Client: My target is a lipocalin-like domain-containing protein from a Chitinophagaceae bacterium: MKQKIVFVLITITISTFCYSQCDKKIVLAATGVEVLDDNNDVKIKDTERVTTINYDSKVIEVITENNTRHGTIDSIYCNWKIPFKEGKTFIRGKLSFENGDQWVIKLTINGKDGKLTLLADMEHPDANKMLFVLNKFEESK

My starting design is a 64-residue minibinder: MAKYRKLTKEEEERLLKALIAEMKKQGESPKEIRRAERYVKAGDYAIYLRAYGVDYEEALRAAQ

Predicted starting complex, target first:
Amino acid sequence: MKQKIVFVLITITISTFCYSQCDKKIVLAATGVEVLDDNNDVKIKDTERVTTINYDSKVIEVITENNTRHGTIDSIYCNWKIPFKEGKTFIRGKLSFENGDQWVIKLTINGKDGKLTLLADMEHPDANKMLFVLNKFEESK
Amino acid sequence: MAKYRKLTKEEEERLLKALIAEMKKQGESPKEIRRAERYVKAGDYAIYLRAYGVDYEEALRAAQ
């Protein structure tokens, strides 16, 4: 039964190449934030805000100095030349608030030239983009 | 460390009143004030207090 063994090996190999960082549980963290204006110039530079985000392919938790919020991920795209160091992750999702509101969020994680950033963009006409320089971006247990 | 907490609606309104007053004093546009209101209502108020020099505890106390 020689031919069936070959087919099984090919299937397994293809499956292993489909997963990068998008199938993992991830933690990211930053101290500080830049609030951007409409021209993407820095309006506010804060060095004290503590932000931690935990996510996988389905759910997201955002922990700040003021609150903890939970949400769902609608889509996630990962393209990393060097995992956790060089590449990009794009996330679209929704965060839930205790008052029942949900906010659409778009997160872009970018790694280039030894620097890791998170750009957070809420789809609201009066929302500013927020840019974070990450001090942690890794697979969590 | 997180010295800031989730605000009640009344505390949020007091804090926002103090923040808006300071932003107007500093010449901020109505558009920028509206943006700050949105972030405060979303619970991201600490960065705005620090940016405009609004004392968290005094703002909550003074607005009683």

How does it sit?

Consultant: The structures and outcomes I describe are all model predictions, untested by experiment. The binder's second helix lies against target F97, W103 and M130 and forms salt bridges with target D38, K43 and D126. The following loop and the start of the third helix hydrogen-bond through their backbone to target N66 and N67. That helix also meets target I44, D46 and E65, while the binder's N-terminal loop reaches target E65 and E98.

Client: Take K31Q+R34Q+R38L+A51E. Binder K31 and R34 pair with target D38 and D126, R38 lies against target W103, H124 and D126, and A51 meets target I44. Should this candidate keep, gain or lose binding?

Consultant: It is likely to lose a great deal. No reliable pose emerges. Removing positive charges that face acidic loops is a plausible cause.

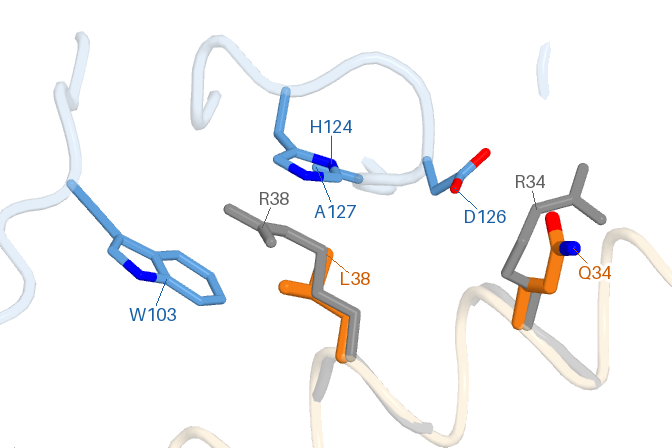
R38L and R34Q laid onto the earlier pose near target W103, H124 and D126, with old side chains gray, new ones orange and target residues blue. The close-ups each come from a single predicted structure, whose polar contacts are dashed; some don't hold up in repeat predictions, and the text doesn't count them.

Client: Binder E28 pairs with target K43, G43 bonds to target N67, R50 bridges target D46 and E65, and A51 touches target I44. Does E28Y+G43Q+R50M+A51T impair binding?

Consultant: Yes, predicted binding is severely impaired. The binder cannot be placed with confidence, perhaps because tyrosine and methionine cannot supply those salt bridges.

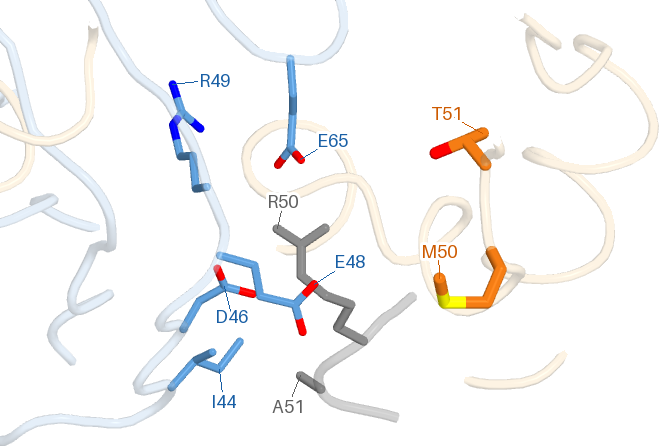
R50M and A51T overlaid on the earlier pose near target I44, D46 and E65.

Client: Binder A42 touches target F97 and R69, Y45 and A46 bond to target N66, and R50 pairs with target D46 and E65. Before I order A42R+Y45S+A46R+R50W, does it hurt binding?

Consultant: Yes, modelled binding suffers badly. With no dependable pose, I can only suspect that arginines crowd sites where alanines fit, while tryptophan sacrifices charge pairing.

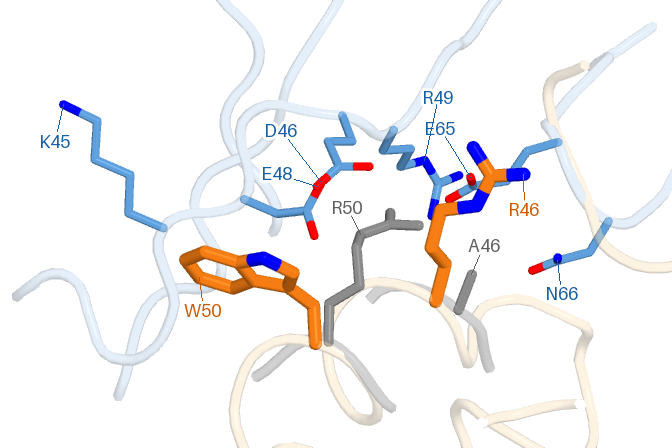
R50W and A46R overlaid on the earlier pose near target D46, E65 and N66.

Client: Binder Y4 rests on target E65, R5 grazes target N66, and I47 lies against target D46 and R49. Does Y4L+R5K+I47R weaken or strengthen binding?

Consultant: It is predicted to weaken it greatly. The placement is uncertain, but an arginine at 47 might be repelled by target R49.

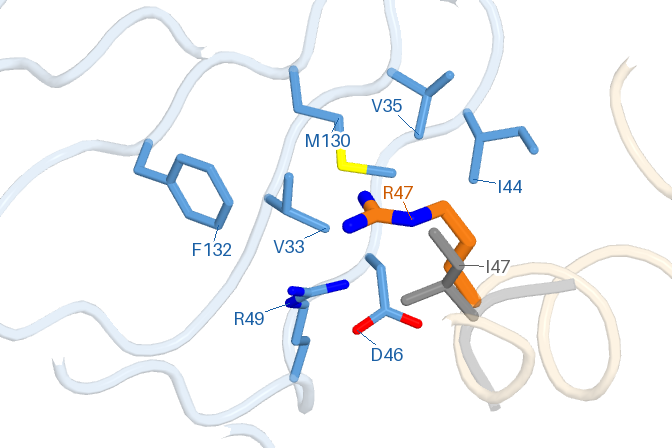
I47R overlaid on the earlier pose near target V35, D46, R49 and M130.

Client: Would R5K+E28K+Y39F+R50K keep, gain or lose binding? Binder R5 grazes target N66, E28 and R50 make their salt bridges, and Y39 touches target M122, A127 and M130 while bonding to the backbone of target N128.

Consultant: A large loss is likely. There is no trustworthy pose to inspect, though E28K could turn attraction to target K43 into repulsion.

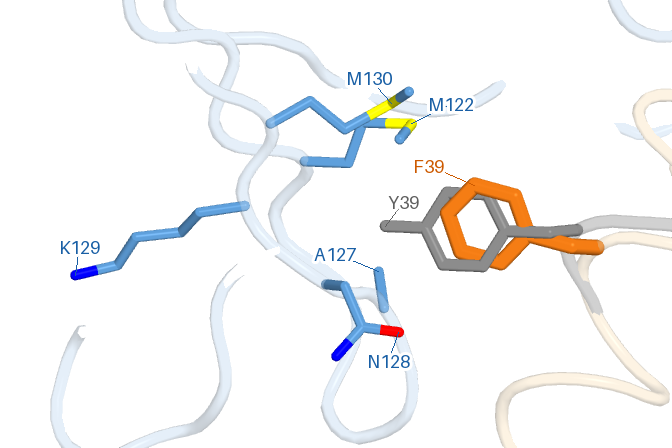
Y39F near target M122, N128 and M130.

Client: Binder E32 pairs with target K43, and R50 with target D46 and E65. Does E32D+R50Y impair binding?

Consultant: Yes, computed binding falls sharply. No convincing complex forms. Aspartate keeps the charge with less reach and tyrosine drops it, so both pairings may suffer.

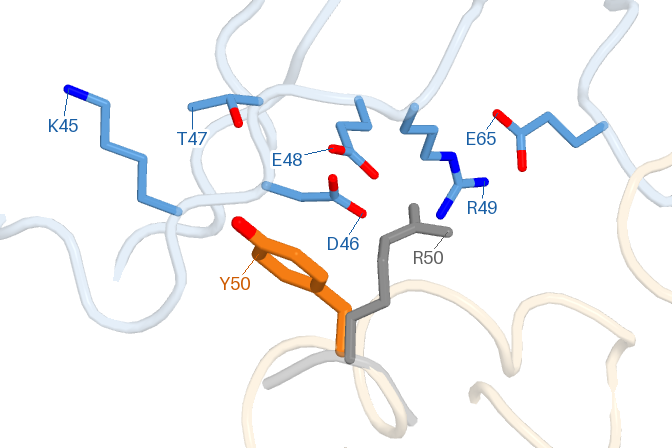
R50Y near target D46, E48 and E65.

Client: Binder Y4 touches target E65, R5 grazes target N66, and D44 pairs with target R49. Before Y4F+R5V+D44S goes on my order sheet, does it hurt binding?

Consultant: Yes, binding is expected to suffer. F4 keeps target E65 and adds a backbone bond to it, V5 has no lasting contact, and S44 hydrogen-bonds to target R69. Trading a salt bridge for a neutral bond may be the cost.

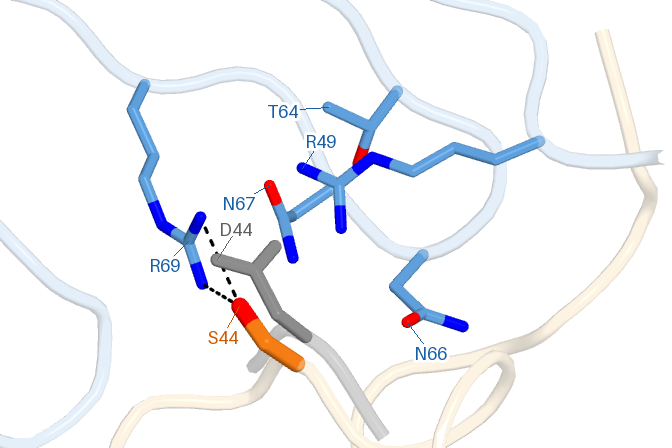
D44S near target R49, N66 and R69.

Client: Does K31T+R34K+R35Y weaken or strengthen binding? Binder K31 and R35 pair with target D38, and R34 with target D126.

Consultant: It weakens predicted binding. K34 preserves its salt bridge, but T31 loses contact and Y35 lies on target D126 and N128. Leaving target D38 without those partners probably matters.

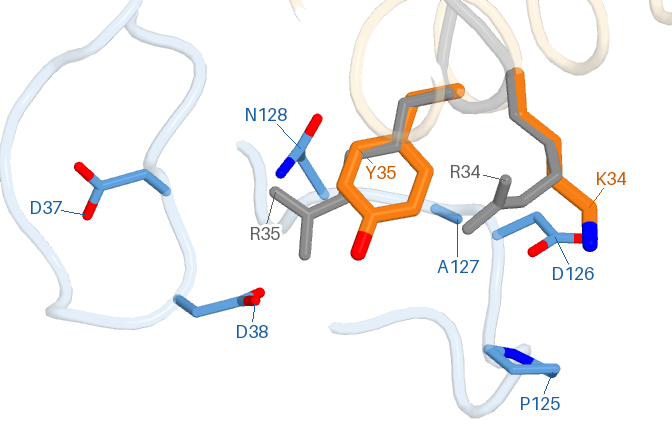
R35Y and R34K near target D38, D126 and N128.

Client: Binder R35 pairs with target D38 and touches target D126, while Y48 rests on target I44. Should R35K+Y48D keep, gain or lose binding?

Consultant: It is likely to gain, and becomes the template, the design that further replacements build on. K35 keeps arginine's contacts, while D48 only brushes target I44. Binder Y39, G43 and I47 gain contacts with target W103, N66 and V33 respectively, though E28 loses its salt bridge. The interface may settle more snugly, but neither replacement can be credited alone.

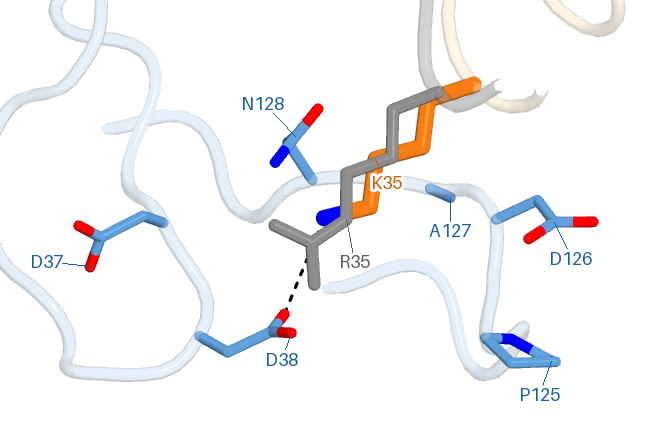
R35K near target D38 and D126.

Client: Binder A2 has no stable contact, Y4 touches target E65 and N66, and I47 sits among target V33, I44, D46 and R49. Does A2K+Y4R+I47M impair binding?

Consultant: Yes, it is predicted to fall far below the template. K2 and R4 hold nothing steadily, and M47 touches target V35 and D46. Losing the N-terminal loop's packing may contribute.

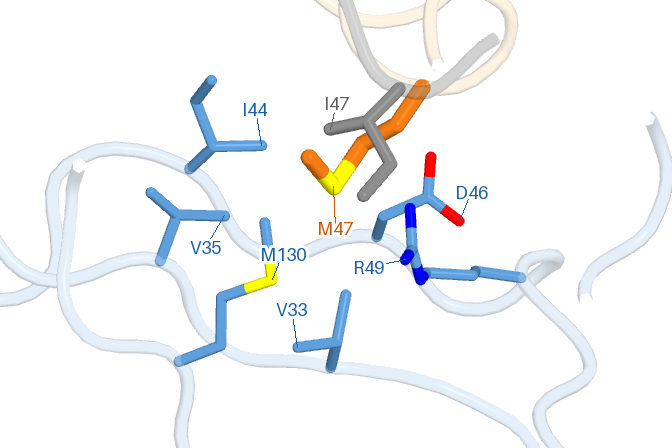
I47M near target V33, V35, D46 and R49.

Client: Binder R38 lies on target W103, H124 and D126, D44 and I47 contact target R49, and R50 bridges target D46 and E65. Before I order R38N+D44E+I47H+R50H, does it hurt binding?

Consultant: Yes, heavily, according to the prediction. No pose is credible. Asparagine and mostly neutral histidine probably cannot match the arginines' reach and charge.

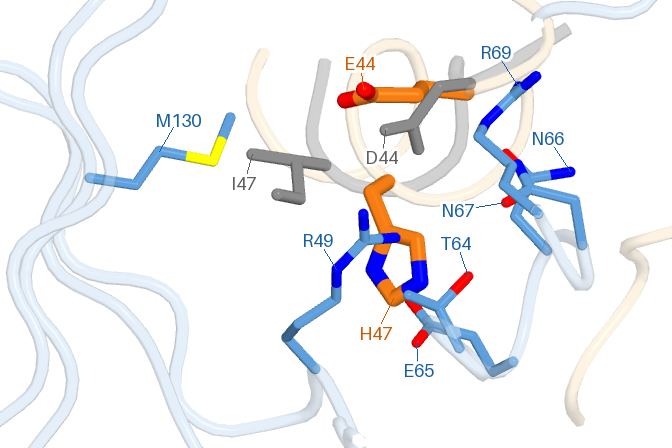
I47H and D44E overlaid on the earlier pose near target R49, N66 and R69.

Client: Binder R38 hydrogen-bonds to target H124, A42 nestles against target F97 and W103, and Y45 holds target N66. Does R38F+A42Y+Y45S weaken or strengthen binding?

Consultant: It greatly weakens modelled binding. F38 packs around target H124, and Y42 adds hydrogen bonds to target D101 and W103. However, the pose shifts, S45 disengages, and binder Y4 leaves target E65 and N66. The new rings may buy local contacts at the expense of the overall fit.

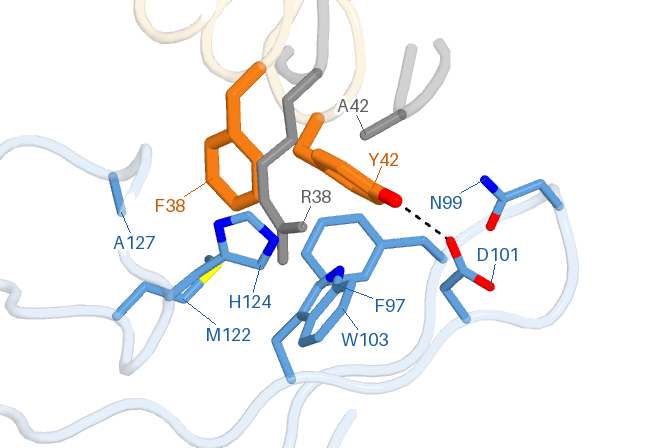
A42Y and R38F near target F97, D101, W103 and H124.

Client: Would Y4T+K41T+I47N+A51M keep, gain or lose binding? Binder Y4 touches target E65 and N66, K41's backbone bonds to target N99, and I47 and A51 both meet target I44.

Consultant: Expect a large loss. The docking is unresolved, but polar asparagine may suit the partly hydrophobic site of I47 poorly.

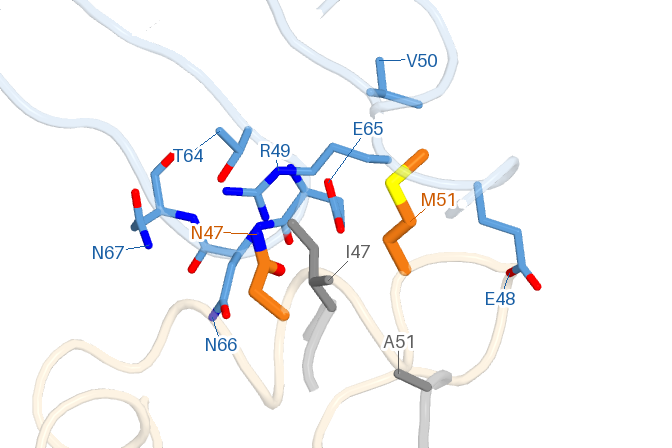
I47N and A51M overlaid on the earlier pose, with target R49, E65 and N66.

Client: Binder Y4 touches target E65 and N66, K35 pairs with target D38, Y39 bonds to target N128, and I47 contacts target V33, I44, D46 and R49. Does Y4R+K35R+Y39F+I47L impair binding?

Consultant: Yes, predicted binding is much poorer. R4 makes only glancing contact, R35 misses target D38, F39 packs without the hydrogen bond, and L47 meets target V35 and I44. Binder E32 also loses its bridge to target K43, although E28 gains one. Disturbed charge pairing may be responsible.

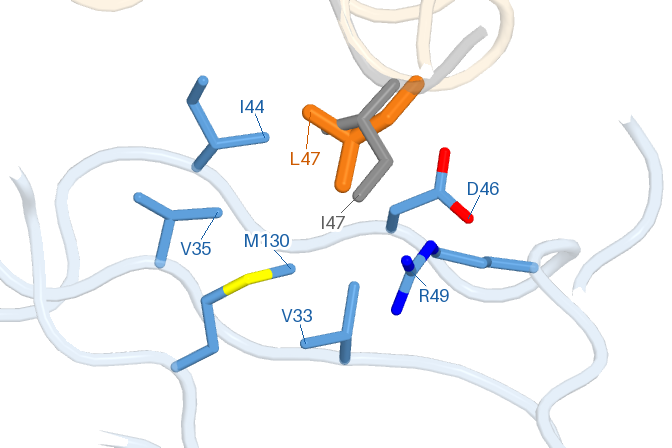
I47L near target V33, V35 and I44.

Client: Binder Y39 contacts target W103, A127, N128 and M130, I47 sits as before, D48 brushes target I44, and R61 has no regular partner. Before I order Y39F+I47M+D48Y+R61K, does it hurt binding?

Consultant: No, it is predicted to help, and this becomes the template. F39 lies against target R49, W103 and M130, and M47 reaches target V35, D46 and M130. The restored Y48 covers target I44, while K61 stays uninvolved. Better hydrophobic packing around target M130 may outweigh the hydrogen bonds lost, though no replacement is isolated.

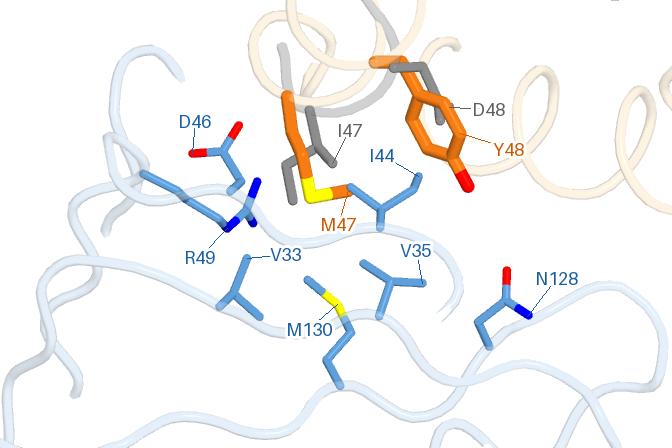
I47M and D48Y near target V35, I44 and M130.

Client: Binder Y4 rests on target E65 and N66, while P30 and Y56 have no lasting target contact. Does Y4R+P30E+Y56L weaken or strengthen binding?

Consultant: It strengthens computed binding, and all three enter the template. R4 keeps the packing and bonds backbone to backbone with target E65. Binder M1 now meets target V50, and K3 bonds to target T64 and T68. A better-seated N-terminal loop may explain the gain. Y4R also appears in losing candidates, so context seems to matter, and E30 and L56 could act indirectly despite making no steady contact.

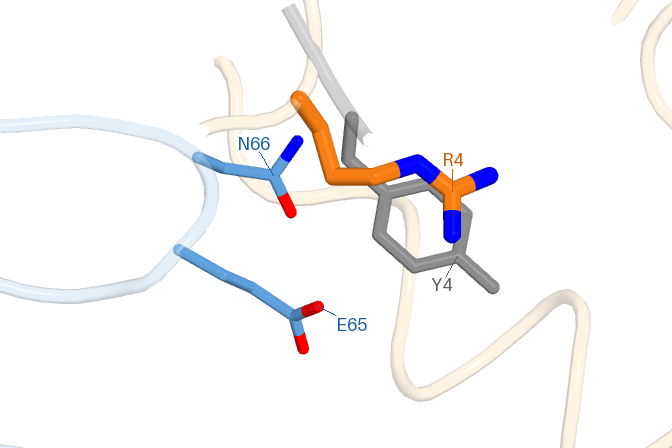
Y4R beside target E65 and N66.

Client: Binder A2 grazes target E65, K35 contacts target D38, D126 and A127, and F39 touches target R49, W103 and M130. Should A2K+K35R+F39Y keep, gain or lose binding?

Consultant: It is likely to lose substantially. K2 remains peripheral, R35 keeps the salt bridge, and Y39 trades target R49 for M122. Binder K3 loses its bond to target T68, and E32 its bridge to target K43, so the damage may be indirect.

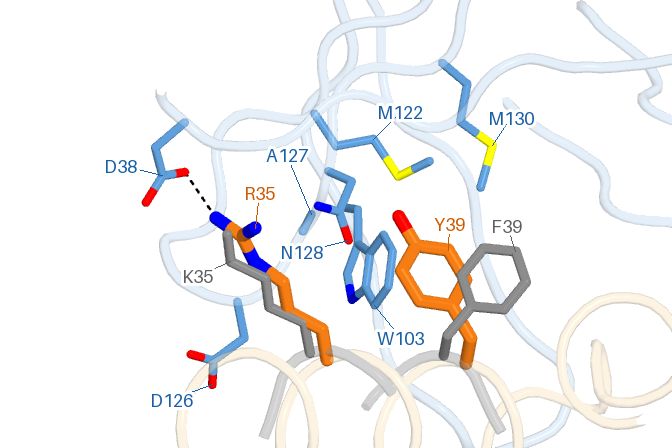
K35R and F39Y near target D38, W103, D126 and M130.

Client: Binder R34 pairs with target D126, and G43's backbone bonds to target N67. Does R34E+G43A impair binding?

Consultant: Yes, severe impairment is predicted. E34 puts a negative charge beside target D126, which probably repels it, even though binder R38 picks up a salt bridge there. A43 retains the bond but might strain a loop suited to glycine.

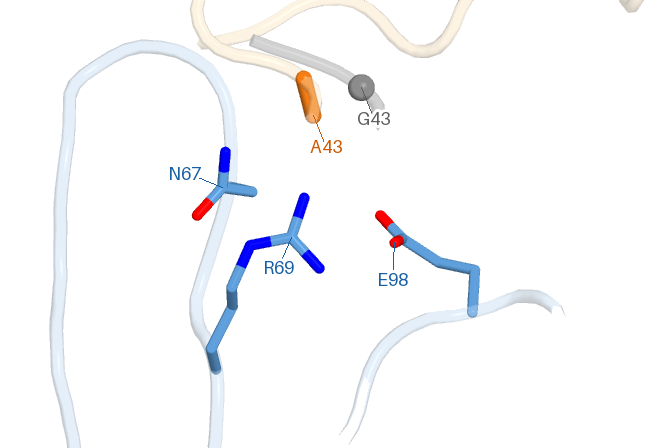
G43A near target N67, R69 and E98.

Client: Binder A2 skims target E65, and G43 holds target N67. Before I order A2R+G43Q, does it hurt binding?

Consultant: Yes, expected binding drops steeply. Both positions keep their contacts, so these do not explain it. Elsewhere, binder E32 loses its bridge to target K43 and F39 leaves target R49, possibly reflecting a subtle change in seating.

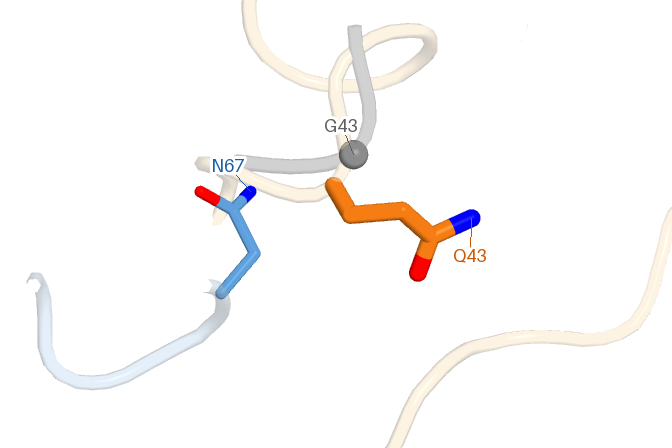
G43Q beside target N67.

Client: Which design comes out best overall?

Consultant: The template carrying Y4R+P30E+R35K+Y39F+I47M+Y56L+R61K. It is predicted to bind far better than the start, with a confidently modelled interface. Its sequence is: MAKRRKLTKEEEERLLKALIAEMKKQGESEKEIRKAERFVKAGDYAMYLRAYGVDLEEALKAAQ

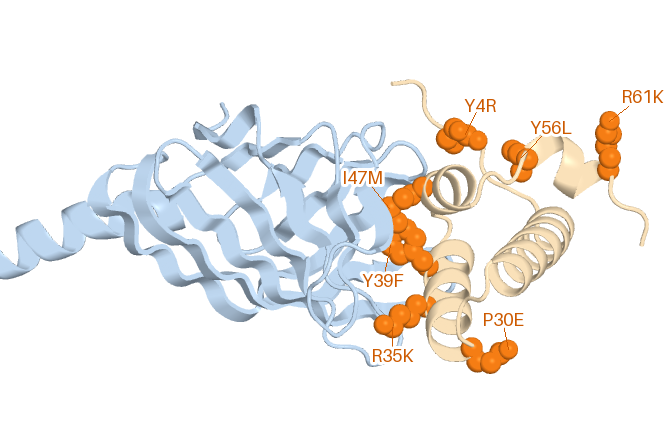
The whole final complex, with the target pale blue, the binder pale orange and side chains that differ from the start as orange spheres.

Client: What does this target want from a binder?

Consultant: The predictions favor hydrophobic packing surrounded by matched charges. Binder F39 and M47 share target M130, F39 and a small A42 meet target W103, and Y48 and A51 cover target I44. Positive side chains belong at binder 31 and 35 for target D38, with lysine favored at 35, at 34 for target D126, and at 50 for target D46 and E65. Binder R38 supplies a long side chain across target W103, H124 and D126. Acids suit binder 28 and 32, facing target K43, and 44, facing target R49 and R69. Backbone bonds from binder 4 and 41 to 46 help seat the design.

The predictions argue against removing or reversing those charges, putting polar or charged residues at 47, enlarging A42 or G43, and adding a basic residue at 2. Every candidate combines replacements, so these preferences are inferences. Y4R, Y39F and I47M each appear in both losing and winning candidates, and are best judged together with the changes around them.